# A nanobody against a cyanobacterial putative restriction endonuclease domain

The target, a putative restriction endonuclease domain-containing protein from Cyanophyceae: MSIHLDDSPCLVLTSDIKVRLEEANCYYYPDIAVVCDEREINNTDDFILYPVLIIEVLSKSTESFDRGDKFSDYQTCPTLKEYILIHQNQRKIECHRREDSGVWQEQIYEAGDTVEFTSVGFQGSIASIYRKVPSLV

The starting binder, a nanobody (VHH) of 118 residues: QVQLVQSGGGLVQAGGSLRLSCAASVRSVLLLRAGWYRQAPGKQRELVADITLKGRTNYADSGKGRFTISRDNAKNTVYLQMNRLKPEDTAVYYCHADLLFSTEDEAWGQGTQVTVSS

In silico complex, binder last:
């Protein structure tokens, strides 16, 4: 089974688009956001409300904030299913996934692993994702 | 299959300007590092400029100071502004991008002729 978004109705958005977190009363510019909600697909605003997936590429200056207060604020977003942290200096991806109960669970992926972003049905090897990290930054 | 759709190009007199654009055919696939290569007859394809997702730019010496690469992430589109064009800029210009969330790791555009007359 091919796990990719080529034919997906979802929209992938990047760092120039901000996410409005209404309950936390804040905005964040994620490195990558995925929206699959019909309300977002035709949205022309410069912000989104209904992400399903957020990906942050960690830097030394942002790491504690991305794991701490930023993640806490994103947890208030009712549509968000996954919050992903990609390390730059080691082959490590932290995946935070919201269960149907509302509880967040962590899964760590390391070298040799196959990474899954279950919210959007994406699957890829750590090696393939890390080949692309230099193209992000 | 993801395609990079190019626009712009054409014939221009030396000293003139052209703007090239490049966008993915679908909105569910993300352009990461993206940019432009060019190939003149009898020569190897060479990098002109590229830009990362977060906006870090890289320019080949031949166009540095005259060419500006930019991106509009809301439109998932990359632009090359070419000013003060010279006859030696004549080539076919190809968009290239690394892709995320695609079956393919990268894609190329169809090519756009730029011709600079003296």
């Amino acid at each position: 089974m091919s796990i990719h978004l080529d034919d997906s109705p979802c929209l992938v958005l990047t760092s120039d688009i901000k996410v409005r977190l209404e309950e936390a009363n804040c905005y964040y510019y994620p490195d990558i956001a995925v929206v699959c909600d019909e309300r977002e697909i035709n949205n022309t605003d410069d912000f989104i409300l209904y992400p399903v997936l957020i990906i942050e590429v960690l830097s030394k200056s942002t790491e504690s904030f991305d794991r701490g207060d930023k993640f806490s604020d994103y947890q208030t977003c009712p549509t968000l299913k996954e919050y992903i942290l990609i390390h730059q200096n080691q082959r490590k991806i932290e995946c935070h996934r919201r269960e149907d109960s509302g509880v967040w669970q962590e899964q760590i992926y390391e070298a040799g692993d196959t990474v899954e972003f279950t919210s959007v049905g994406f699957q890829g090897s750590i090696a393939s994702i890390y080949r692309k990290v230099p193209s992000l930054v | 299959q993801v395609q990079l759709v190019q626009s712009g190009g054409g014939l221009v007199q030396a000293g003139g300007s052209l703007r090239l654009s490049c966008a993915a055919s679908v909105r569910s696939v993300l352009l990461l590092r993206a940019g432009w290569y060019r190939q003149a007859p009898g020569k190897q394809r060479e990098l002109v400029a590229d830009i990362t997702l977060k906006g870090r730019t890289n320019y080949a010496d031949s166009g540095k100071g005259r060419f500006t690469i930019s991106r509009d992430n809301a439109k998932n589109t990359v632009y090359l502004q070419m000013n003060r064009l010279k006859p030696e800029d004549t080539a076919v210009y190809y968009c290239h991008a690394d892709l995320l969330f695609s079956t393919e790791d990268e894609a190329w555009g169809q090519g756009t002729q730029v011709t600079v007359s003296s």

The site combines the target's N-terminal loop around H4, L5 and D6, a largely hydrophobic surface formed by strand residues including V12, T14, I32, F117 and F122, and the C-terminal stretch from S128 to V137. In the starting model, the binder's CDR1 lies against the strand at target L11 and V12, CDR2 meets the C-terminal tail, and CDR3 reaches both ends of the target chain.

All structures and outcomes here come from computation, and no affinity has been measured. Numbering is sequential along each chain and follows no antibody scheme. Each candidate is made from, and compared with, the parent sequence, meaning the best design up to that point.

## CDR3 and its neighbors across the site

The first candidate changes F to R at position 101 in CDR3, and the modelled interface deteriorates sharply. In the parent sequence, binder F101 sits among target L5, V12, V34, F117 and F122, and its backbone hydrogen bonds to that of L5. With arginine, no reliable bound arrangement emerges. The likely cause is that a charged group is costly to bury among these nonpolar side chains.

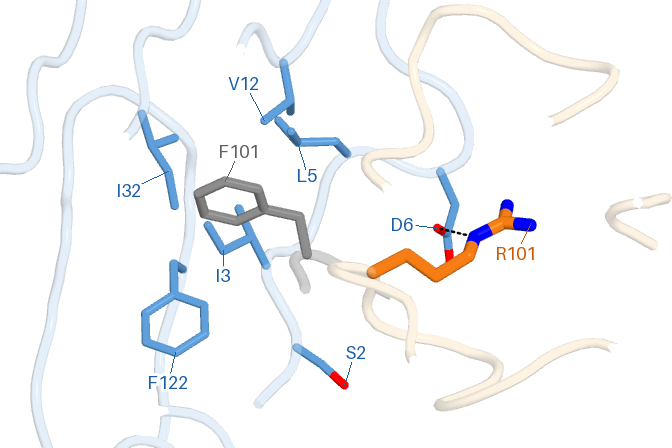
F to R at position 101 near target L5, V12, I32 and F122, with the old side chain in gray, the new one in orange and target residues in blue. The close-ups each come from a single predicted structure, whose polar contacts are dashed; the text counts only contacts that most of the models share.

With D to R at position 98, also in CDR3, predicted binding is reduced. Binder D98 rests against target S135 and hydrogen bonds to it, whereas the mutant cannot be placed on the target with confidence. Arginine is much longer and opposite in charge, so it is probably a poor substitute for a short hydrogen bond acceptor.

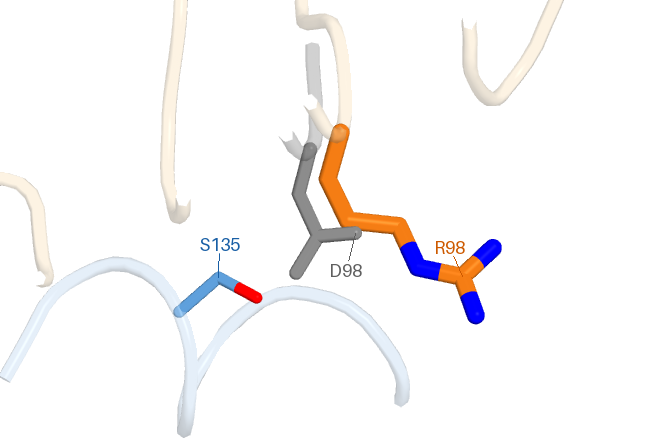
D to R at position 98 beside target S135.

The next candidate combines K to Y at position 54, R to S at position 56, S to Y at position 102 and T to P at position 103. The modelled interface deteriorates, and the binder's placement becomes uncertain. In the parent's CDR2, K54 forms a salt bridge with target D31 and R56 bonds to the backbone of target V137. In CDR3, S102 and T103 both hydrogen bond to target D6. Tyrosine cannot supply the salt bridge and proline has no backbone NH to donate, but the loss cannot be assigned to any one mutation.

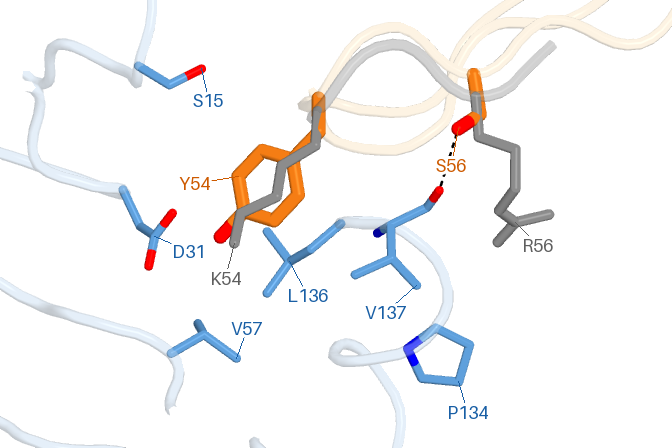
K to Y at position 54 and R to S at position 56, near target D31, P134, L136 and V137.

Changing L to F at position 100 in CDR3 improves the modelled interface. The leucine only grazes target I32 and K132, while the phenylalanine settles against target I32 and F122. The larger ring plausibly covers hydrophobic surface that leucine leaves open in this setting. This candidate becomes the parent sequence.

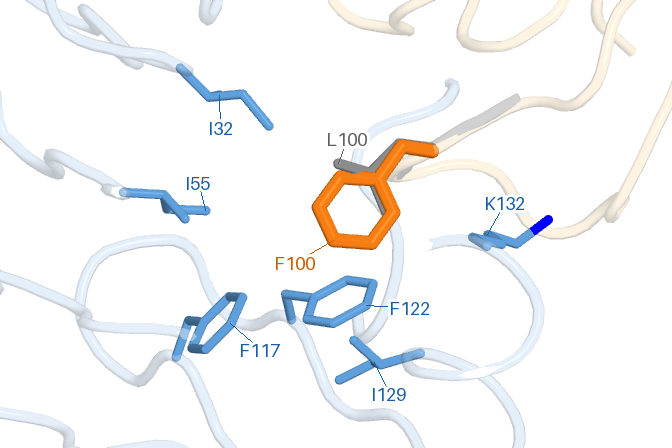
L to F at position 100 among target I32, F122, I129 and K132.

For T to S at position 103, predicted binding is improved. Serine keeps the threonine's side-chain and backbone hydrogen bonds to target D6 and its contact with target H4. It no longer presses against D6, and binder framework residue V2 now does. Removing a methyl group while keeping the hydroxyl may let the target's loop sit more comfortably. S103 is carried forward alongside F100.

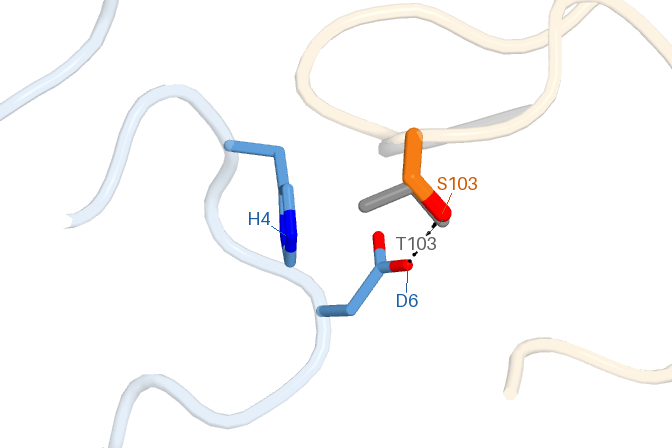
T to S at position 103 beside target H4 and D6.

## The target's C-terminal tail

L to T at position 32 in CDR1 leaves predicted binding essentially unchanged. Binder L32 lies against target K132, S135 and L136. The smaller threonine keeps S135 and L136, and binder F100 picks up the contact with K132. Binder R33 and K54 lose hydrogen bonds to the tail's backbone at no evident net cost. The position seems not to need a large hydrophobic side chain, but with no gain the parent sequence stays as it is.

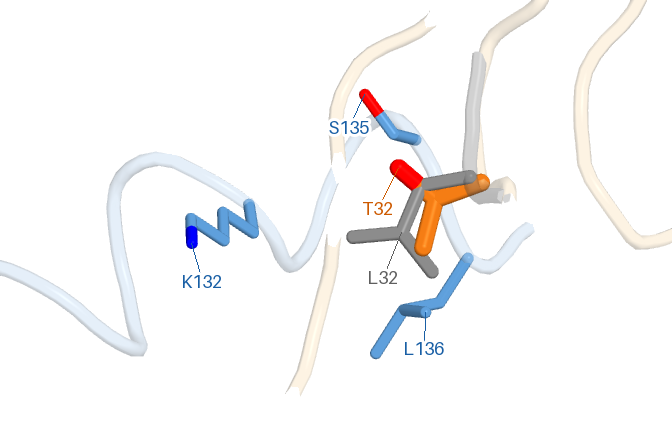
L to T at position 32 near target K132, S135 and L136.

Another candidate carries T to D at position 52, L to I at position 53, K to L at position 54 and S to Y at position 102. Predicted binding is greatly reduced, with no dependable model of the complex. In the parent, binder T52 bonds to the backbone of target V137, binder L53 lies on target T14 and L136, K54 pairs with target D31, and S102 bonds to target D6. Losing the lysine's charge while adding an acid near the target's C terminus could be unfavorable, though these mutations are not tested apart here.

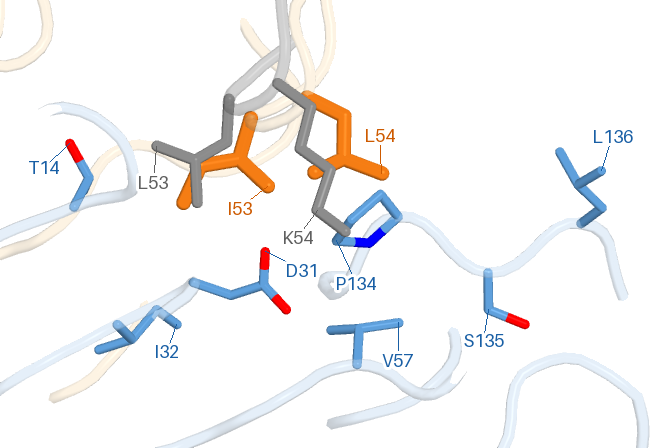
L to I at position 53 and K to L at position 54, near target T14, D31, S135 and L136.

With V to N at position 26, T to Q at position 52, R to K at position 56 and D to S at position 98, the modelled interface deteriorates badly. Binder N26 gains a hydrogen bond to the backbone of target D6, which the valine only brushed. Along the tail, however, the binder loses the bonds from T52 to V137, from R56 to P134 and V137, and from D98 to S135, and the replacements make faint or unsteady contact. Binder R27 and S28 also give up contacts. The combined loosening probably outweighs the new bond.

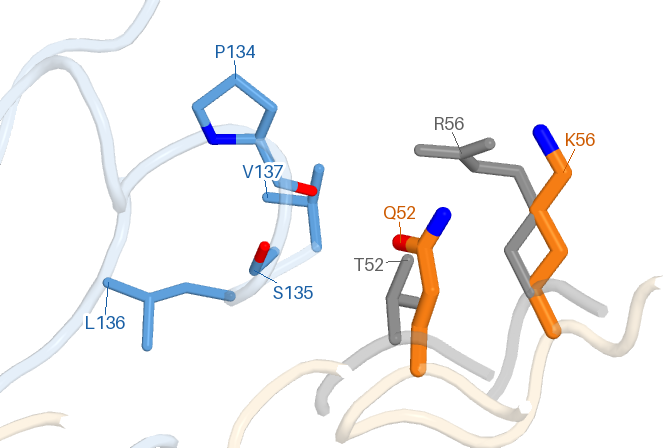
T to Q at position 52 and R to K at position 56, along target P134 to V137.

## CDR3 between target K132 and D6

L to F at position 99 gives a candidate whose predicted binding is improved. Either residue meets the target only through a backbone hydrogen bond to K132, so the local contacts do not explain the gain. Elsewhere, binder K54 and N73 gain hydrogen bonds to target S15 and D16, and F100 gains contact with target K132, while binder R27, L32 and R33 lose contacts. The effect may be an indirect one on how the loops sit. F99 joins the parent sequence.

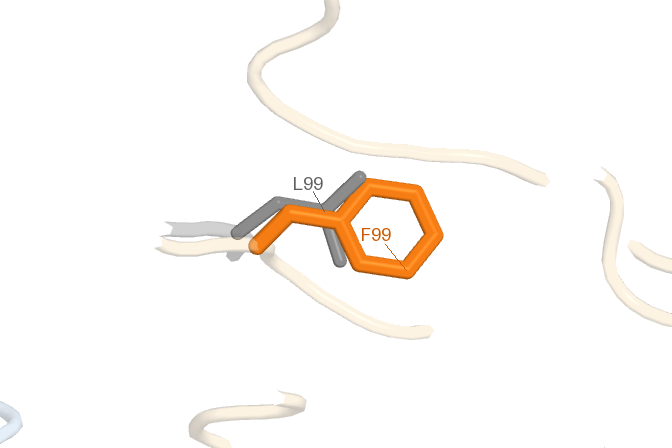
L to F at position 99, with no target residue close enough to be drawn.

When S to Y at position 102 is made alone, the modelled interface deteriorates. The serine's hydrogen bond to target D6 gives way to a ring lying against L5 and D6. CDR1 also rearranges: binder S28 takes over the backbone pairing with target V12 from R27 and loses its own bond to target L5. A small hydroxyl side chain appears to suit D6 better than a bulky one.

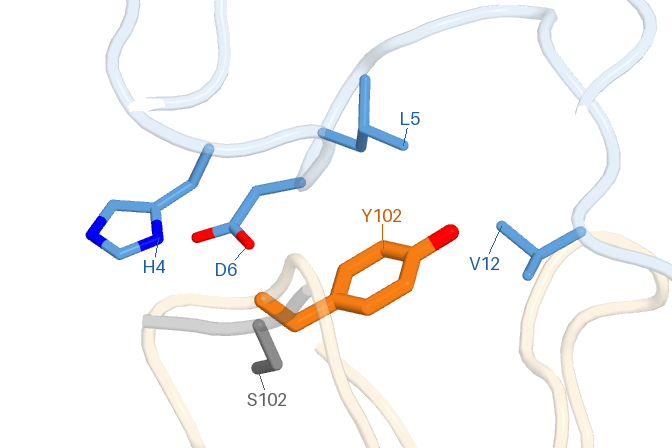
S to Y at position 102 near target H4, L5, D6 and V12.

After S to R at position 103, predicted binding is about the same. Arginine keeps the backbone bond to target D6 and the contact with target H4, and trades the side-chain bond to D6 for one to H4. That exchange may be roughly even. The parent sequence retains serine.

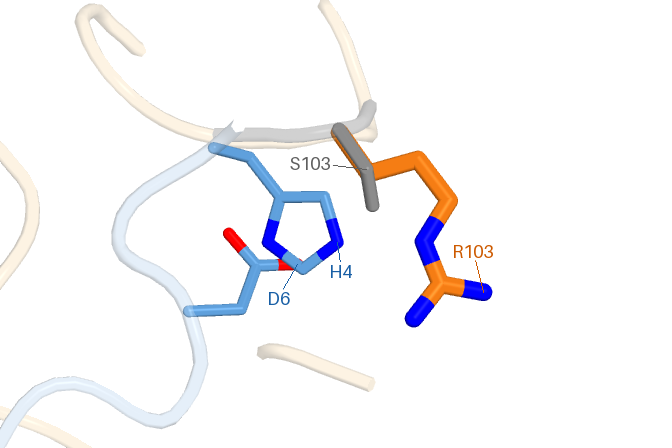
S to R at position 103 beside target H4 and D6.

F to L at position 100 restores the starting residue, and predicted binding is reduced. In this parent, binder F100 lies against target I32, I129 and K132, while leucine makes only glancing contact with I32 and K132. Binder L32 and R33 regain some contact with the tail, but the bonds to target S15 and D16 disappear. With these neighbors, the ring again seems to fill the space better, and F100 stays.

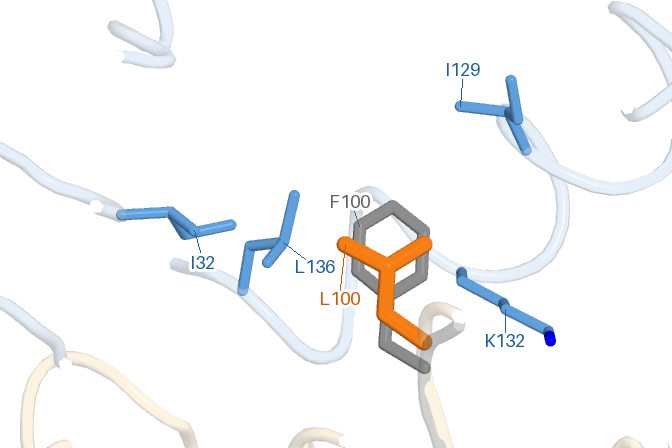
F to L at position 100 among target I32, I129, K132 and L136.

## The strand at target V12 and the hydrophobic surface

The mutation R to W at position 27 in CDR1 greatly reduces predicted binding. Binder R27 lies along target L11 and pairs its backbone with that of V12. The tryptophan variant has no trustworthy bound position. A broad, rigid ring may be unable to fit where the slender arginine does without disturbing that pairing.

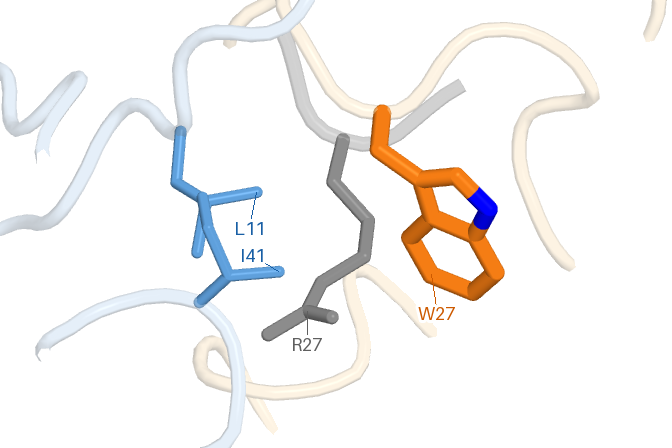
R to W at position 27 near target L11 and I41, with the variant laid onto the parent's pose.

With F to Y at position 101, the modelled interface deteriorates severely. The binder shifts, and the tyrosine only skims target S2. Gone are the phenylalanine's contacts with target L5, V12, I32, F117 and F122, its backbone bond to L5, and the pairing of binder R27 with target V12. Some contacts return along the tail without compensating. Since only a hydroxyl is added, this result and the arginine variant both suggest a snug pocket that rejects polar groups.

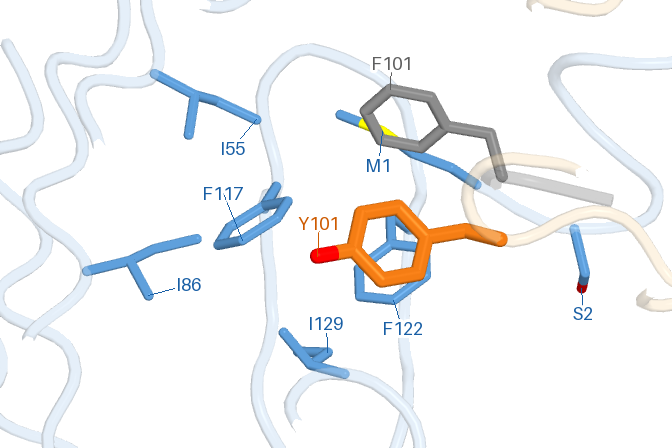
F to Y at position 101, with target S2, I55, F117, F122 and I129.

A further candidate brings together V to K at position 26, R to I at position 27, L to D at position 32 and F to I at position 100. Predicted binding is much reduced, and no convincing complex forms in the model. Binder V26 has little contact to lose, but the other mutations replace the arginine on target L11, put a charge where leucine met target K132 and S135, and remove the ring on target I32 and I129. Their separate effects are unknown.

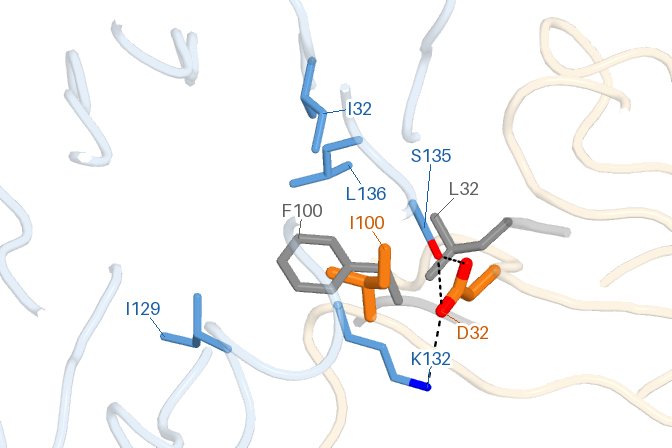
F to I at position 100 and L to D at position 32, near target I32, I129, K132, S135 and L136.

## CDR1 and CDR2 along the strand and tail

With L to T at position 32, L to V at position 53, F to L at position 99 and F to L at position 100, the modelled interface improves. Binder V53 keeps the leucine's contacts with target T14 and L136, and adds contact and backbone pairing with S135. Binder T32 touches the tail only lightly, L99 keeps the backbone bond to target K132, and L100 rests on K132 alone. Elsewhere, binder T52 gains contact with target S135, R56 bonds to the backbone of target P134, and D105 bonds to target S128, although K54 loses target S15 and D105 loses some contact with K132.

The tail may seat better against this set of smaller side chains. Valine is never tested alone, so it cannot take the credit. Leucine at 100 does worse as a single mutation, which suggests that the preference there depends on other positions. All four mutations pass into the parent sequence.

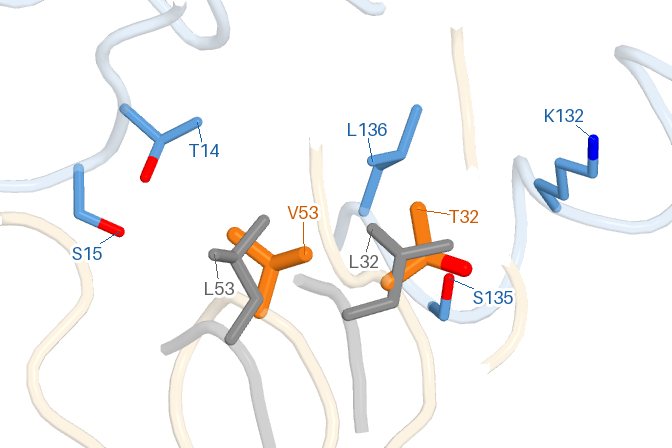
L to V at position 53 and L to T at position 32, near target T14, K132, S135 and L136.

Combining S to D at position 28, R to Q at position 33, V to T at position 53 and S to E at position 103 reduces predicted binding. Binder Q33 and T53 add hydrogen bonds to target S135. At the N-terminal loop, however, binder D28 leaves target L5 and S8 for C10, E103 has no lasting contact where serine held H4 and D6, and F101 loses its hold on target L5. The new acids may be repelled by target D6, though neither is isolated. The parent sequence is kept.

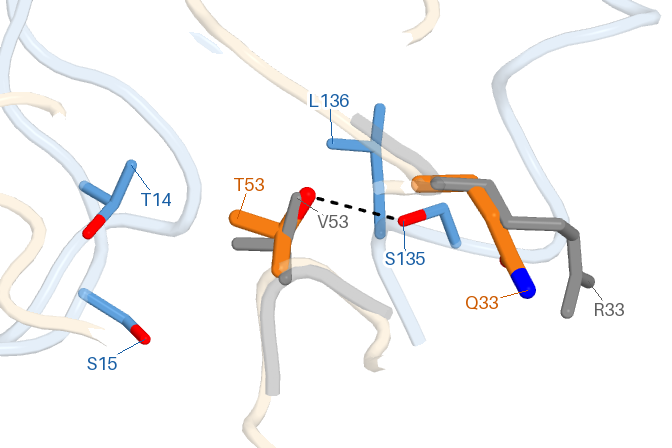
V to T at position 53 and R to Q at position 33, near target T14, S15, S135 and L136.

For R to E at position 27, the modelled interface deteriorates by a wide margin. Glutamate still lies on target L11, but the backbone pairing with V12 is lost, as are the contact of binder S28 with target S8 and the backbone bond of S103 to target D6. Together with the tryptophan result, this suggests that arginine's shape and charge both help seat CDR1, although it forms no salt bridge in the model.

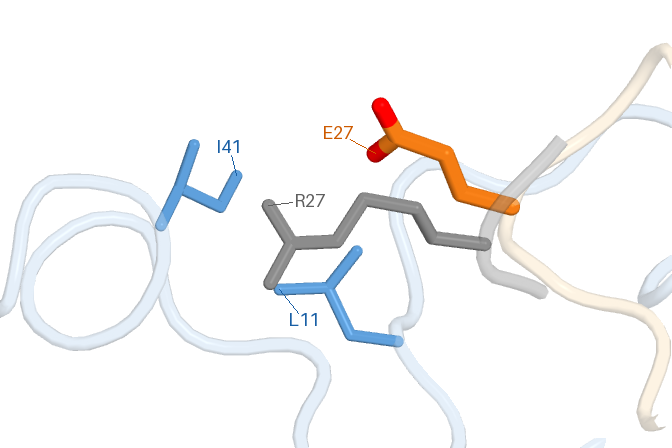
R to E at position 27 near target L11 and I41.

## The whole interface

The best design is the candidate that introduces T32 and V53 together. Its interface is modelled with confidence, and its predicted binding is greatly improved over the start. Because positions 99 and 100 return to leucine, it differs from the start only by L to T at position 32, L to V at position 53 and T to S at position 103.

Its sequence: QVQLVQSGGGLVQAGGSLRLSCAASVRSVLLTRAGWYRQAPGKQRELVADITVKGRTNYADSGKGRFTISRDNAKNTVYLQMNRLKPEDTAVYYCHADLLFSSEDEAWGQGTQVTVSS

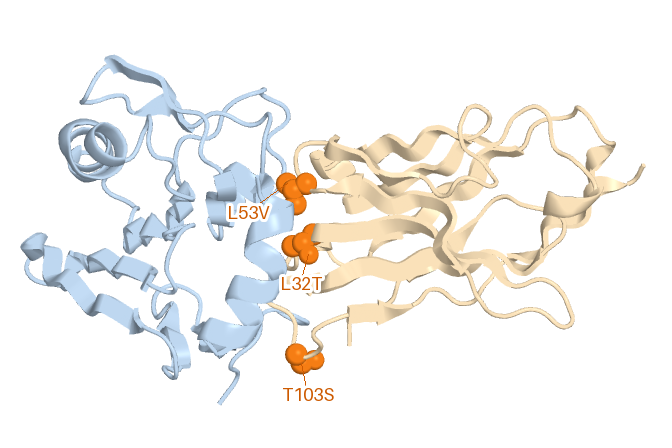
The whole final complex, with the target in pale blue, the binder in pale orange and the side chains that differ from the start as orange spheres.

Against this target, the predictions most strongly favor phenylalanine at binder position 101, among target L5, V12, I32, F117 and F122, and arginine at 27, lying on target L11 with its backbone paired to V12. They favor serines at 102 and 103 for hydrogen bonding to target D6, with arginine tolerated at 103, and aspartate over arginine at 98.

On the tail side, the best model has binder V53 against target T14, S135 and L136, K54 paired with target D31, R56 bonded to target P134, and D105 paired with target R131 and K132, though these are not tested singly. Position 32 accepts leucine or threonine, and the choice between leucine and phenylalanine at 99 and 100 appears to depend on the rest of the binder. The predictions disfavor polar groups at 101, tryptophan or glutamate at 27, tyrosine at 102, and combinations that put acids near target D6 or strip away hydrogen bonds to the tail.